The surface this binder covers on the phage gp6-like head-tail connector protein has two parts. One is a loop leading into a short, positively charged stretch at the start of a helix. The other is the end of the final helix, where hydrophobic side chains give way to an acidic tail.

Target sequence: MSVTVERFKKAMNLDDVEEEDELIEGYLAAAEHSIKTAVGEDKLGNFYARKIVASLLDVAVIAVAGSYYTYRLSLSDAQAYPINLTSNAIIGQLRGLYDVFMEGEDE

The binder is an antibody Fv, with this starting sequence: VH: QVELVQSGAEVKKPGESLKISCKGSGYTFTYFLIGWVRQAPGKGLEWMGEIFPRLSDTEYSPSFQGQVTISADKSISTAYLQWSSLKASDTAMYYCARINSRSQEASYWGQGTLVTVSS VL: DIALTQPASVSGSPGQSITISCTGTSSNGRKLGYVSWYQQHPGKAPKLMIYEDSKRPSGVSNRFSGSKSGNTASLTISGLQAEDEADYYCSSEAEPSTDIVFGGGTKLTVL

This is the structural model for those sequences.
Amino acid sequence: MSVTVERFKKAMNLDDVEEEDELIEGYLAAAEHSIKTAVGEDKLGNFYARKIVASLLDVAVIAVAGSYYTYRLSLSDAQAYPINLTSNAIIGQLRGLYDVFMEGEDE
Amino acid sequence: QVELVQSGAEVKKPGESLKISCKGSGYTFTYFLIGWVRQAPGKGLEWMGEIFPRLSDTEYSPSFQGQVTISADKSISTAYLQWSSLKASDTAMYYCARINSRSQEASYWGQGTLVTVSS
Amino acid sequence: DIALTQPASVSGSPGQSITISCTGTSSNGRKLGYVSWYQQHPGKAPKLMIYEDSKRPSGVSNRFSGSKSGNTASLTISGLQAEDEADYYCSSEAEPSTDIVFGGGTKLTVL
């Protein structure tokens, strides 16, 4: 379903950051929300729960949350979050799947 | 005139394999899910799983995961339900249904395939 | 996961209205999702009567109506006719939400 804190830590090589679990949970939730907003609503829950969709979503969530985590203390006026080309490509794939699965009646 | 036509009744022995089919017509086969439903004699309906043929993407009910294989051949608009080793408890009527992927209701049903497994 | 409970049987006379209930219960507090209703005559495939709690497919009589309140869905058949005698099943999403669960079915007898 969702990316767990443990899976995120493993993906980000964060062996010893137990005190940041609530922060990481927040980033994972924010990342998931941002991606789903870009892709589309799933009121019945049957799109994002599909294994092929969930695997793409997980990769995108890790990438976006990883960016949030990496740049969480960014305070400089010259500093910007880097563009995440991997997550943008996956969001495009998710939108393509969304159009196929969710193009039904009433579209 | 959406139609789902299933293969004919089967009489098998325990341990034998079986593959039954569901051919869709009157619509674009790759745009809809095909689901499989079991009904044991005198019993209710049980959801088994579904396939999205465009991507060969299957989702199984936990009760049937590892028990059956759902597949499809897009080129002939046909979905399949398959057992590698039948048990007597597999005796049932099996229905395929076209599932709306957006709202997940089964609006069109095949006529059913009766599978009888006895020694 | 969620289980759907229906009465085993209901009966009514021609011209009356009857209601079949479908109650979802779960061990983890999960709410009942969208409900569909299916009619099945003996020896026949099921037929979709109601989807998304209360919508009727084209070709289904307006004598059939669906509703949901809390974790209980209801199918109401007004102006009962002999041909309404059948088994009726509710369904809803399960876990994962790509999975479907059916109620145990309700045998409707028209007396």

All structures and binding changes here come from a model's predictions for each variant, and none is measured. Binder residues carry H: for the heavy chain or L: for the light chain, while target residues have no prefix. Numbering runs sequentially along each chain rather than following an antibody scheme.

At the start, H:E50 and H:D57 in CDR-H2 form salt bridges with R50. H:L33, H:F52 and H:L55 cover the hydrophobic patch of L97, V100 and F101. CDR-H3 reaches F101, M102 and E105, and the light chain lies along the loop from L44 to R50.

Round 1 tries H:L33F/H:N100F, and predicted binding worsens. Beforehand, H:L33 in CDR-H1 rests against F101 and H:N100 in CDR-H3 hydrogen-bonds to E105. Two bulky rings may crowd the helix, but the variant cannot be placed on the target with confidence, so that remains a guess. The starting design stays the running best.

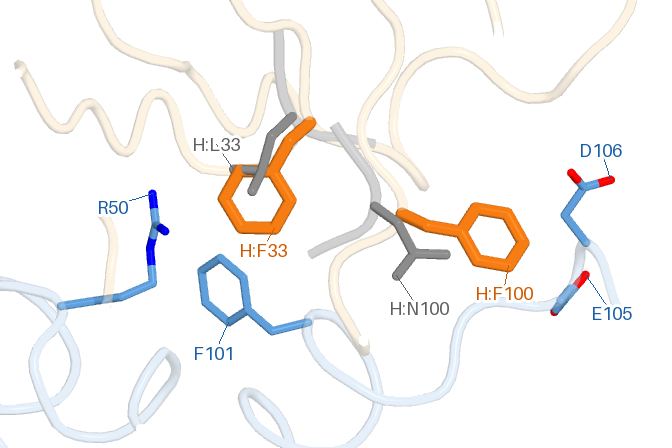
H:L33F/H:N100F near R50, F101, E105 and D106, with old side chains in gray, new ones in orange and target residues in blue. Dashes in these pictures mark polar contacts in a single prediction; the text follows the consensus of the predictions, so the two can differ.

When you put L:P96G into the binder in round 2, predicted affinity rises. The proline in CDR-L3 has no lasting contact with the target, whereas the glycine makes a backbone-to-backbone hydrogen bond with L44. Its neighbors L:A94 and L:S97 also gain backbone hydrogen bonds to N46. Proline lacks an amide hydrogen and restricts the chain, so glycine plausibly frees this loop to line up with the target's. The substitution is carried forward.

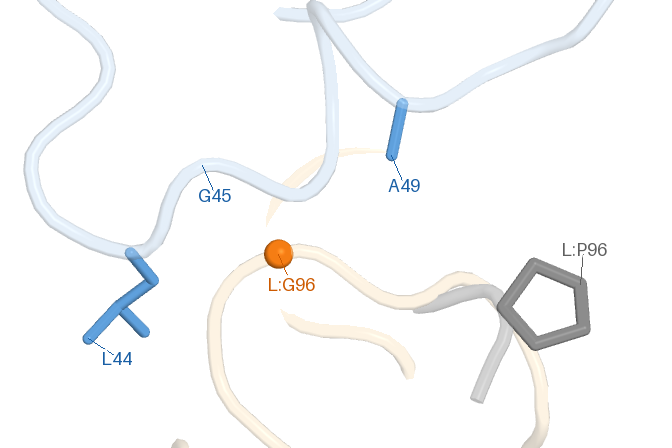
L:P96G near L44, G45 and A49, with the old binder laid onto the new pose.

As far as modelled binding goes, H:Y31F in round 3 is neutral. The CDR-H1 tyrosine lies against E107, and the phenylalanine lies against E105 instead. Either ring finds the acidic tail, which suggests the hydroxyl adds little. The tyrosine stays.

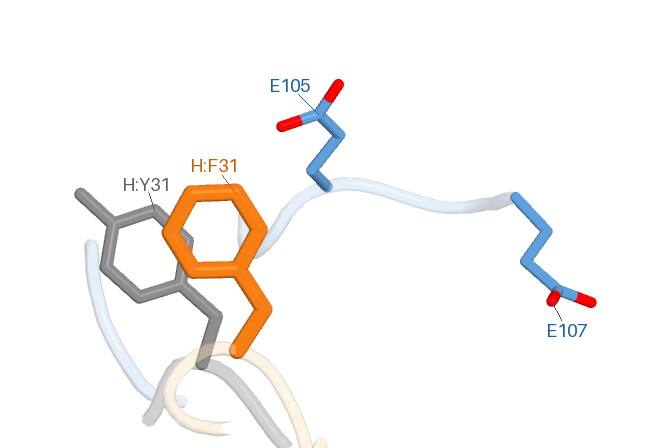
H:Y31F beside target residues E105 and E107.

Round 4's variant, H:N100T/L:E93T, is predicted to preserve affinity. H:N100 only grazes E105 in the running best, and threonine there has no stable partner. In CDR-L3, L:T93 keeps the glutamate's hydrogen bond to N46 without its packing. A hydrogen bond from H:T28 to E107 also goes, at no apparent net cost. Neither substitution is kept.

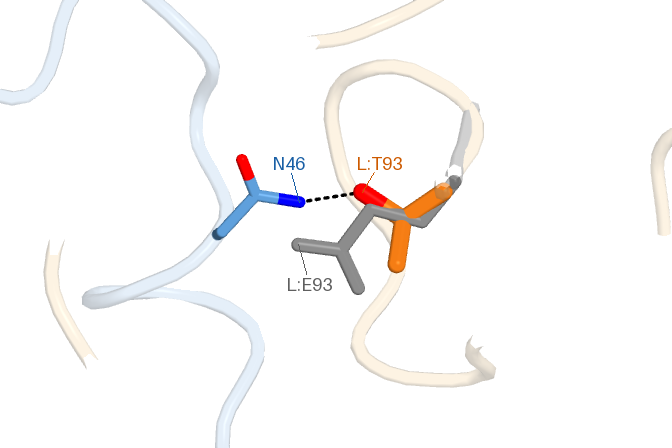
L:E93T beside target residue N46.

Round 5 assesses L:E95I/L:T98W, which is expected to bind about as strongly as the running best. L:E95 sits against L44, and L:T98 against A49 and R50. Their replacements make only glancing contact, isoleucine with K43 and L44, tryptophan with N46 and A49. The backbone bonds from L:A94 and L:S97 to N46 disappear, as does the H:T28 bond. The contacts do not explain why this is tolerated, and the running best stands.

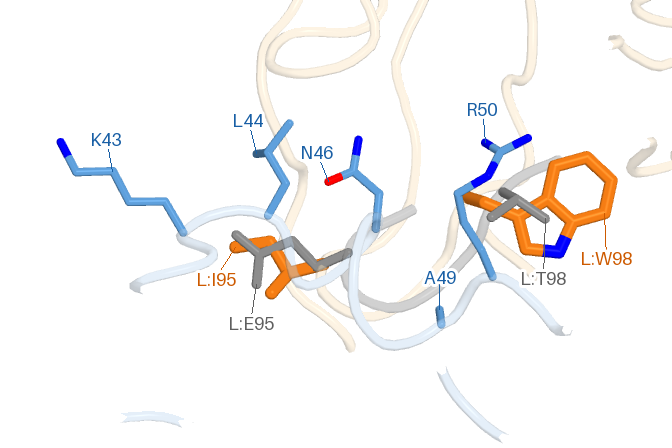
L:E95I/L:T98W with K43, L44, N46, A49 and R50.

Computed binding with H:F32N holds in round 6. The CDR-H1 phenylalanine leans on E105, while the smaller, polar asparagine makes no consistent contact. The ring seems to contribute little in this setting, and the variant is set aside.

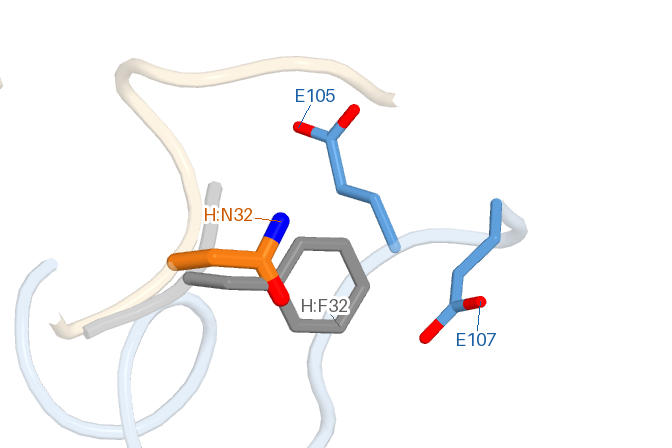
H:F32N near target residues E105 and E107.

Put H:F32H/H:F52V into the binder, as round 7 does, and predicted affinity holds. Histidine only brushes E105, and the H:T28 bond to E107 is lost. In CDR-H2, the ring of H:F52 spans V100 and F101, but valine reaches only F101. A smaller hydrophobic side chain may be enough there, though it brings no change to the running best.

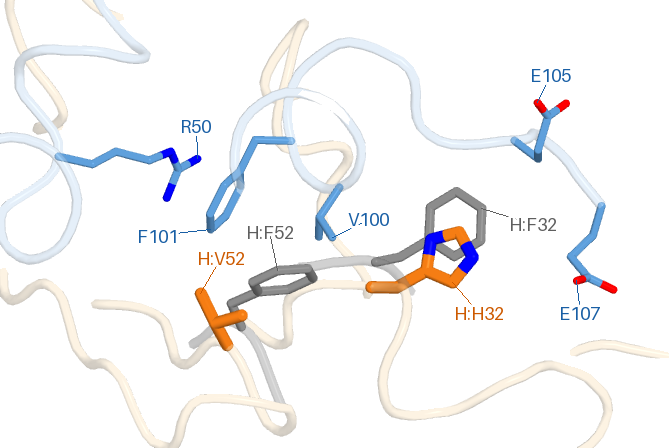
H:F32H/H:F52V with R50, V100, F101, E105 and E107.

In round 8, H:Y31K/H:E105R is beneficial for predicted binding. Position H:31 trades the tyrosine's contact with E107 for a lysine lying along E103. In CDR-H3, H:E105 has no regular partner, but arginine forms salt bridges with the target's E105 and D106. Nearby, H:F32 gains contact with G104, H:L33 meets F101 and H:S107 hydrogen-bonds to D106, while H:T28, L:A94 and L:E95 lose contacts.

Removing an acid and adding two bases opposite an acidic tail is a likely reason for the gain, although the shares of the two substitutions cannot be separated. Both are carried forward.

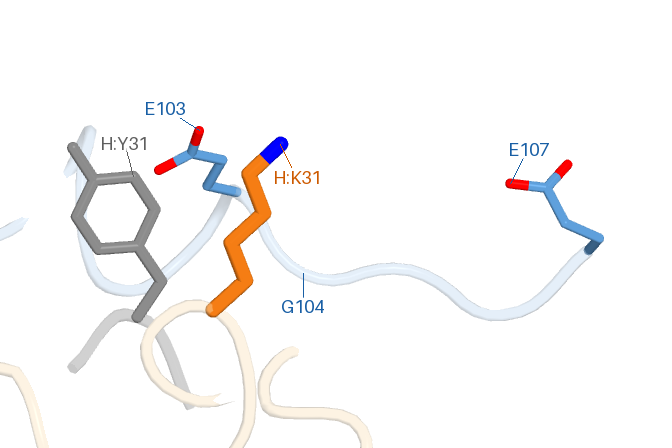
H:Y31K beside E103, G104 and E107.

The round 9 variant, H:N100F/L:T98S, is modelled as affinity-preserving. Phenylalanine settles against G104, E105 and D106, which asparagine only skims. Serine keeps the threonine's contacts with A49 and R50 but not N46. H:R102 gains hydrogen bonds to the backbone of F101 and G104, while H:F32 leaves the tail and H:R54 leaves V100, so gains and losses may cancel.

The pair is not kept. Tolerance of H:N100F here casts suspicion on H:L33F in round 1, though the surrounding sequence differs.

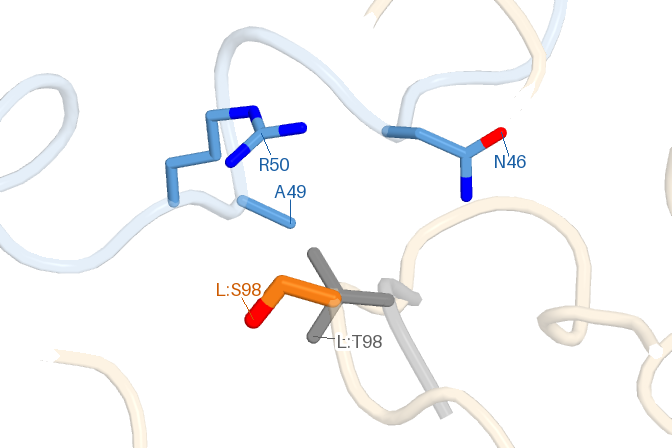
L:T98S beside N46, A49 and R50.

Round 10 tests H:Q104R/L:E93T, which is predicted to bind more strongly than the running best. The CDR-H3 arginine lies against N46, as the glutamine does, and L:T93 makes firmer contact with N46 than the glutamate, which by now only grazes it and L44. Elsewhere, H:S101 gains a backbone hydrogen bond to E105, H:F32 moves from E105 to E107, and H:L55 shifts from I52 and L97 to F101.

The arginine also sits close to R50, where like charges should repel, so the benefit may come from the wider resettling. L:E93T was part of a neutral pair in round 4, which hints at a role for the arginine without isolating it. Both join the running best.

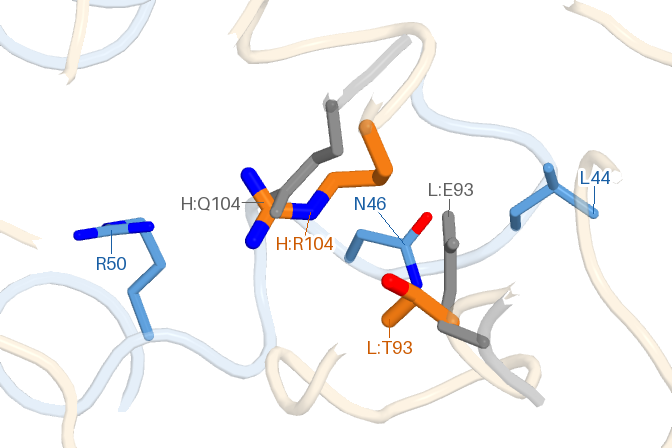
H:Q104R/L:E93T with L44, N46 and R50.

With H:K31Y/H:F32S in round 11, modelled binding worsens. In the running best, H:K31 lies along E103 and forms a salt bridge with E107, while H:F32 covers G104 and E107. Neither replacement keeps a dependable contact. H:R105 picks up E107, but H:R54 loses its salt bridge with E103 and H:R102 its packing against E105. Releasing the tail at both CDR-H1 positions probably accounts for the drop, and the pair is discarded.

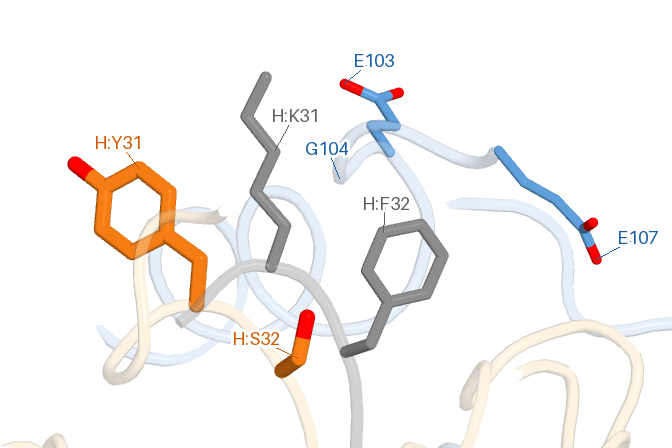
H:K31Y/H:F32S near E103, G104 and E107.

When H:T58Q goes into the binder in round 12, expected affinity holds. Threonine and glutamine alike make only passing contact with K51, so this CDR-H2 position appears peripheral. The threonine stays.

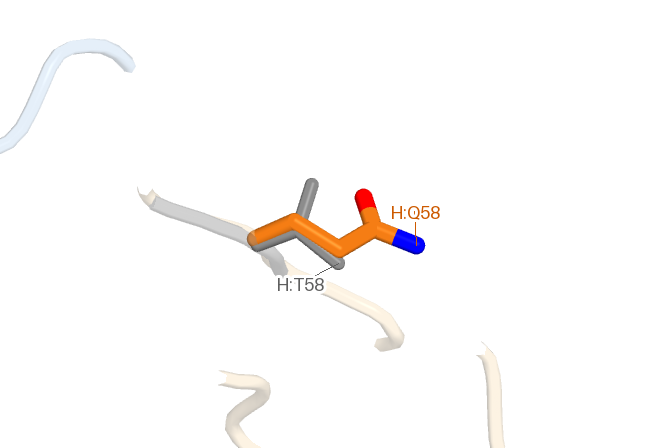
H:T58Q, with no target residue close enough to be drawn.

For predicted binding, round 13's L:A94Q is neutral. The alanine's backbone hydrogen-bonds to N46, whereas glutamine merely brushes that residue. This particular CDR-L3 bond seems dispensable, and the running best is unchanged.

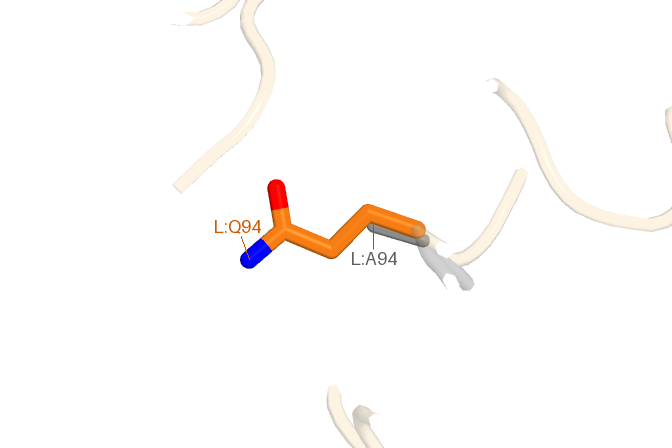
L:A94Q, with no target residue near enough to appear.

Round 14 brings H:S101H/H:R104Y, which is computed to lower affinity. Histidine keeps the backbone bond to E105 and presses against F101 and M102, but gives up the serine's hydrogen bond to the F101 backbone. Tyrosine stays on N46 and replaces the arginine's like-charge encounter with a hydrogen bond to R50, which looks favorable in isolation. The lost serine bond or the lost positive charge may outweigh that. Neither substitution is adopted.

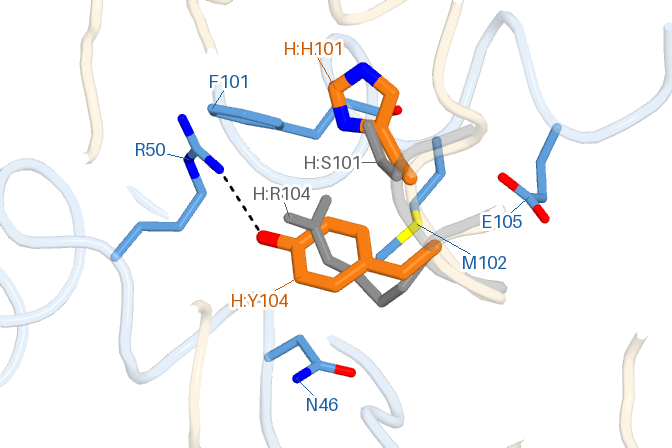
H:S101H/H:R104Y with N46, R50, F101, M102 and E105.

Round 15 assesses H:R104L alone, and the variant is predicted to bind less strongly than the running best. Leucine still meets N46 and removes the charge beside R50, so local contacts do not explain the decline. Farther off, H:R54 loses its salt bridge with E103, H:L55 slips from F101 to L97 and H:F32 from E107 to E105, although H:R98 gains a bridge to D106. The arginine is retained, and it may help by setting the overall pose or by adding positive charge toward an acidic target.

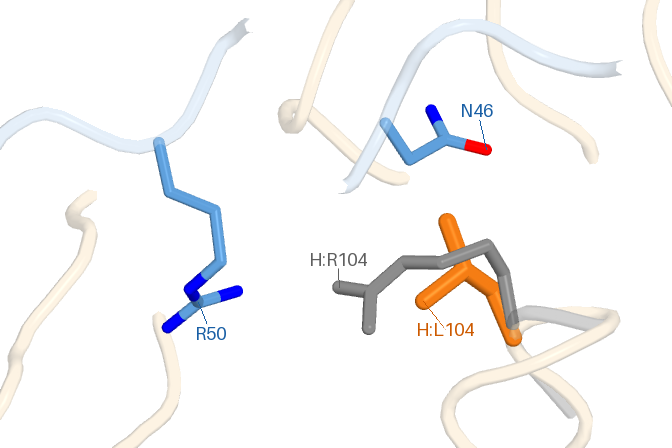
H:R104L beside N46 and R50.

Predicted binding with H:K31A/H:T58V holds in round 16. Alanine gives up the lysine's contacts with E103 and E107 and just reaches G104, while valine loses the threonine's faint contact with K51. The lysine's salt bridge therefore looks optional. That suggests the round 11 decline owes something to losing H:F32 as well, or to installing tyrosine. The running best stays as it is.

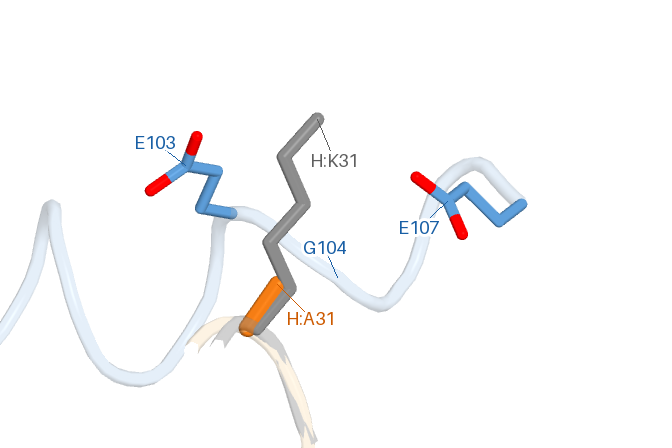
H:K31A near E103, G104 and E107.

When you put H:R104T/L:T93Y into the binder in round 17, predicted affinity falls sharply. Both original residues sit against N46. Afterward, H:T104 only skims L44 and N46, and the large L:Y93 rests on L44 instead. H:F32, H:L55 and H:R98 shift as in round 15, and H:S101 loses its backbone bond to E105. Loosening the hold on N46 from both chains could explain why this costs more than H:R104L. The pair is dropped.

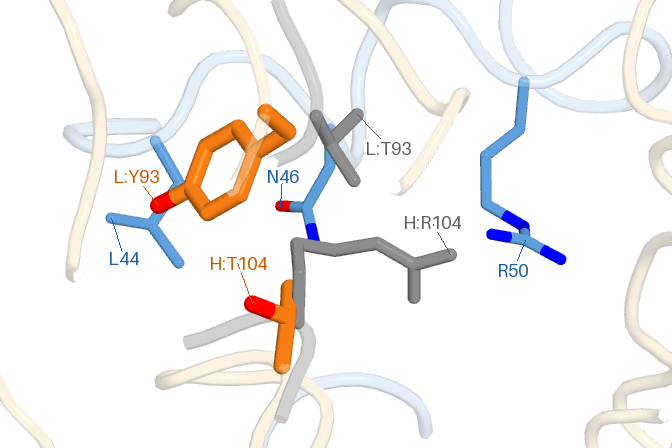
H:R104T/L:T93Y with L44, N46 and R50.

In round 18, H:L55A/H:D57R is strongly detrimental to modelled binding. In the running best, H:L55 covers F101, and H:D57 forms a salt bridge with R50 while touching I52. The variant has no reliable predicted placement, so its contacts are unknown. Alanine would remove hydrophobic surface and arginine would turn attraction to R50 into repulsion, and either or both could be responsible. Neither is kept.

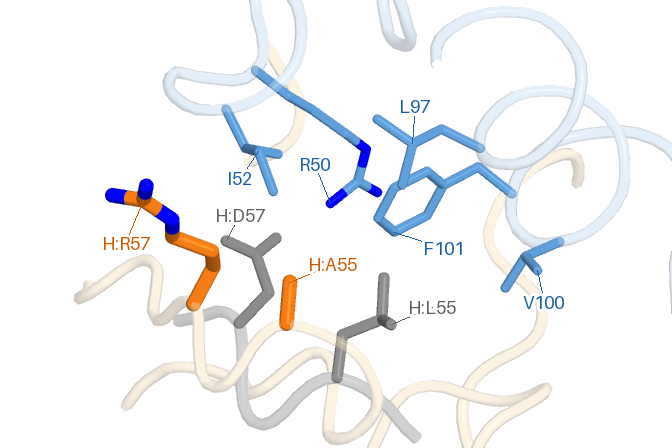
H:L55A/H:D57R with R50, I52, L97, V100 and F101.

The best design overall is the one from round 10, carrying H:Y31K/H:Q104R/H:E105R and L:E93T/L:P96G. It ranks far above the start in predicted binding, with moderate confidence in its modelled interface.

Final sequence: VH: QVELVQSGAEVKKPGESLKISCKGSGYTFTKFLIGWVRQAPGKGLEWMGEIFPRLSDTEYSPSFQGQVTISADKSISTAYLQWSSLKASDTAMYYCARINSRSRRASYWGQGTLVTVSS VL: DIALTQPASVSGSPGQSITISCTGTSSNGRKLGYVSWYQQHPGKAPKLMIYEDSKRPSGVSNRFSGSKSGNTASLTISGLQAEDEADYYCSSTAEGSTDIVFGGGTKLTVL

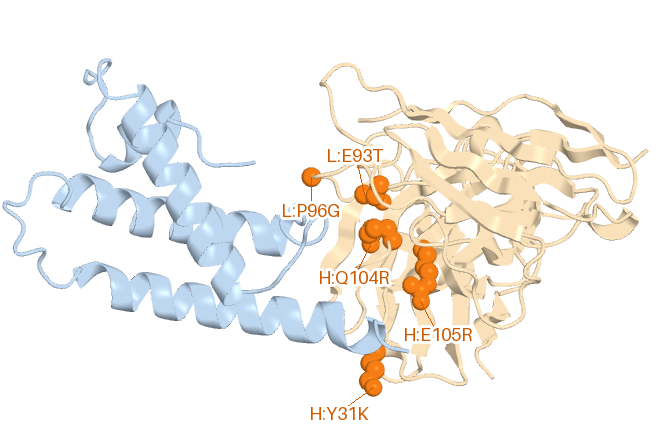
The whole final complex, with the target in pale blue, the binder in pale orange and side chains that differ from the start as orange spheres.

So what does this target want? Along the loop at L44 and N46, the predictions favor a compact CDR-L3 that offers its backbone for hydrogen bonding, with glycine at L:96 the one gain traced to a single substitution. They also favor threonine at L:93 and arginine at H:104 around N46. Every variant that replaces this arginine ranks lower, despite its closeness to R50.

At R50 itself, the favored design keeps the acids H:E50 and H:D57. It covers V100 and F101 with hydrophobic side chains at H:52 and H:55, and uses a small hydrogen-bonding serine at H:101. Support for these choices comes from contacts and paired substitutions, so their individual importance is less certain. Toward the acidic tail, the predictions favor positive charge, supplied by H:K31, H:R54, H:R102 and H:R105. This may be a collective effect, since the lysine appears replaceable and H:R105 is not among the final design's steady contacts.

Positions H:58 and L:94 look tolerant, and extra bulk at H:100 or L:98 brings no predicted gain in the pairs tried. The predictions argue against giving up the tail contacts of H:31 and H:32 together. They argue most strongly against pulling both H:104 and L:93 away from N46, and against reversing the charge at H:57 while trimming H:55.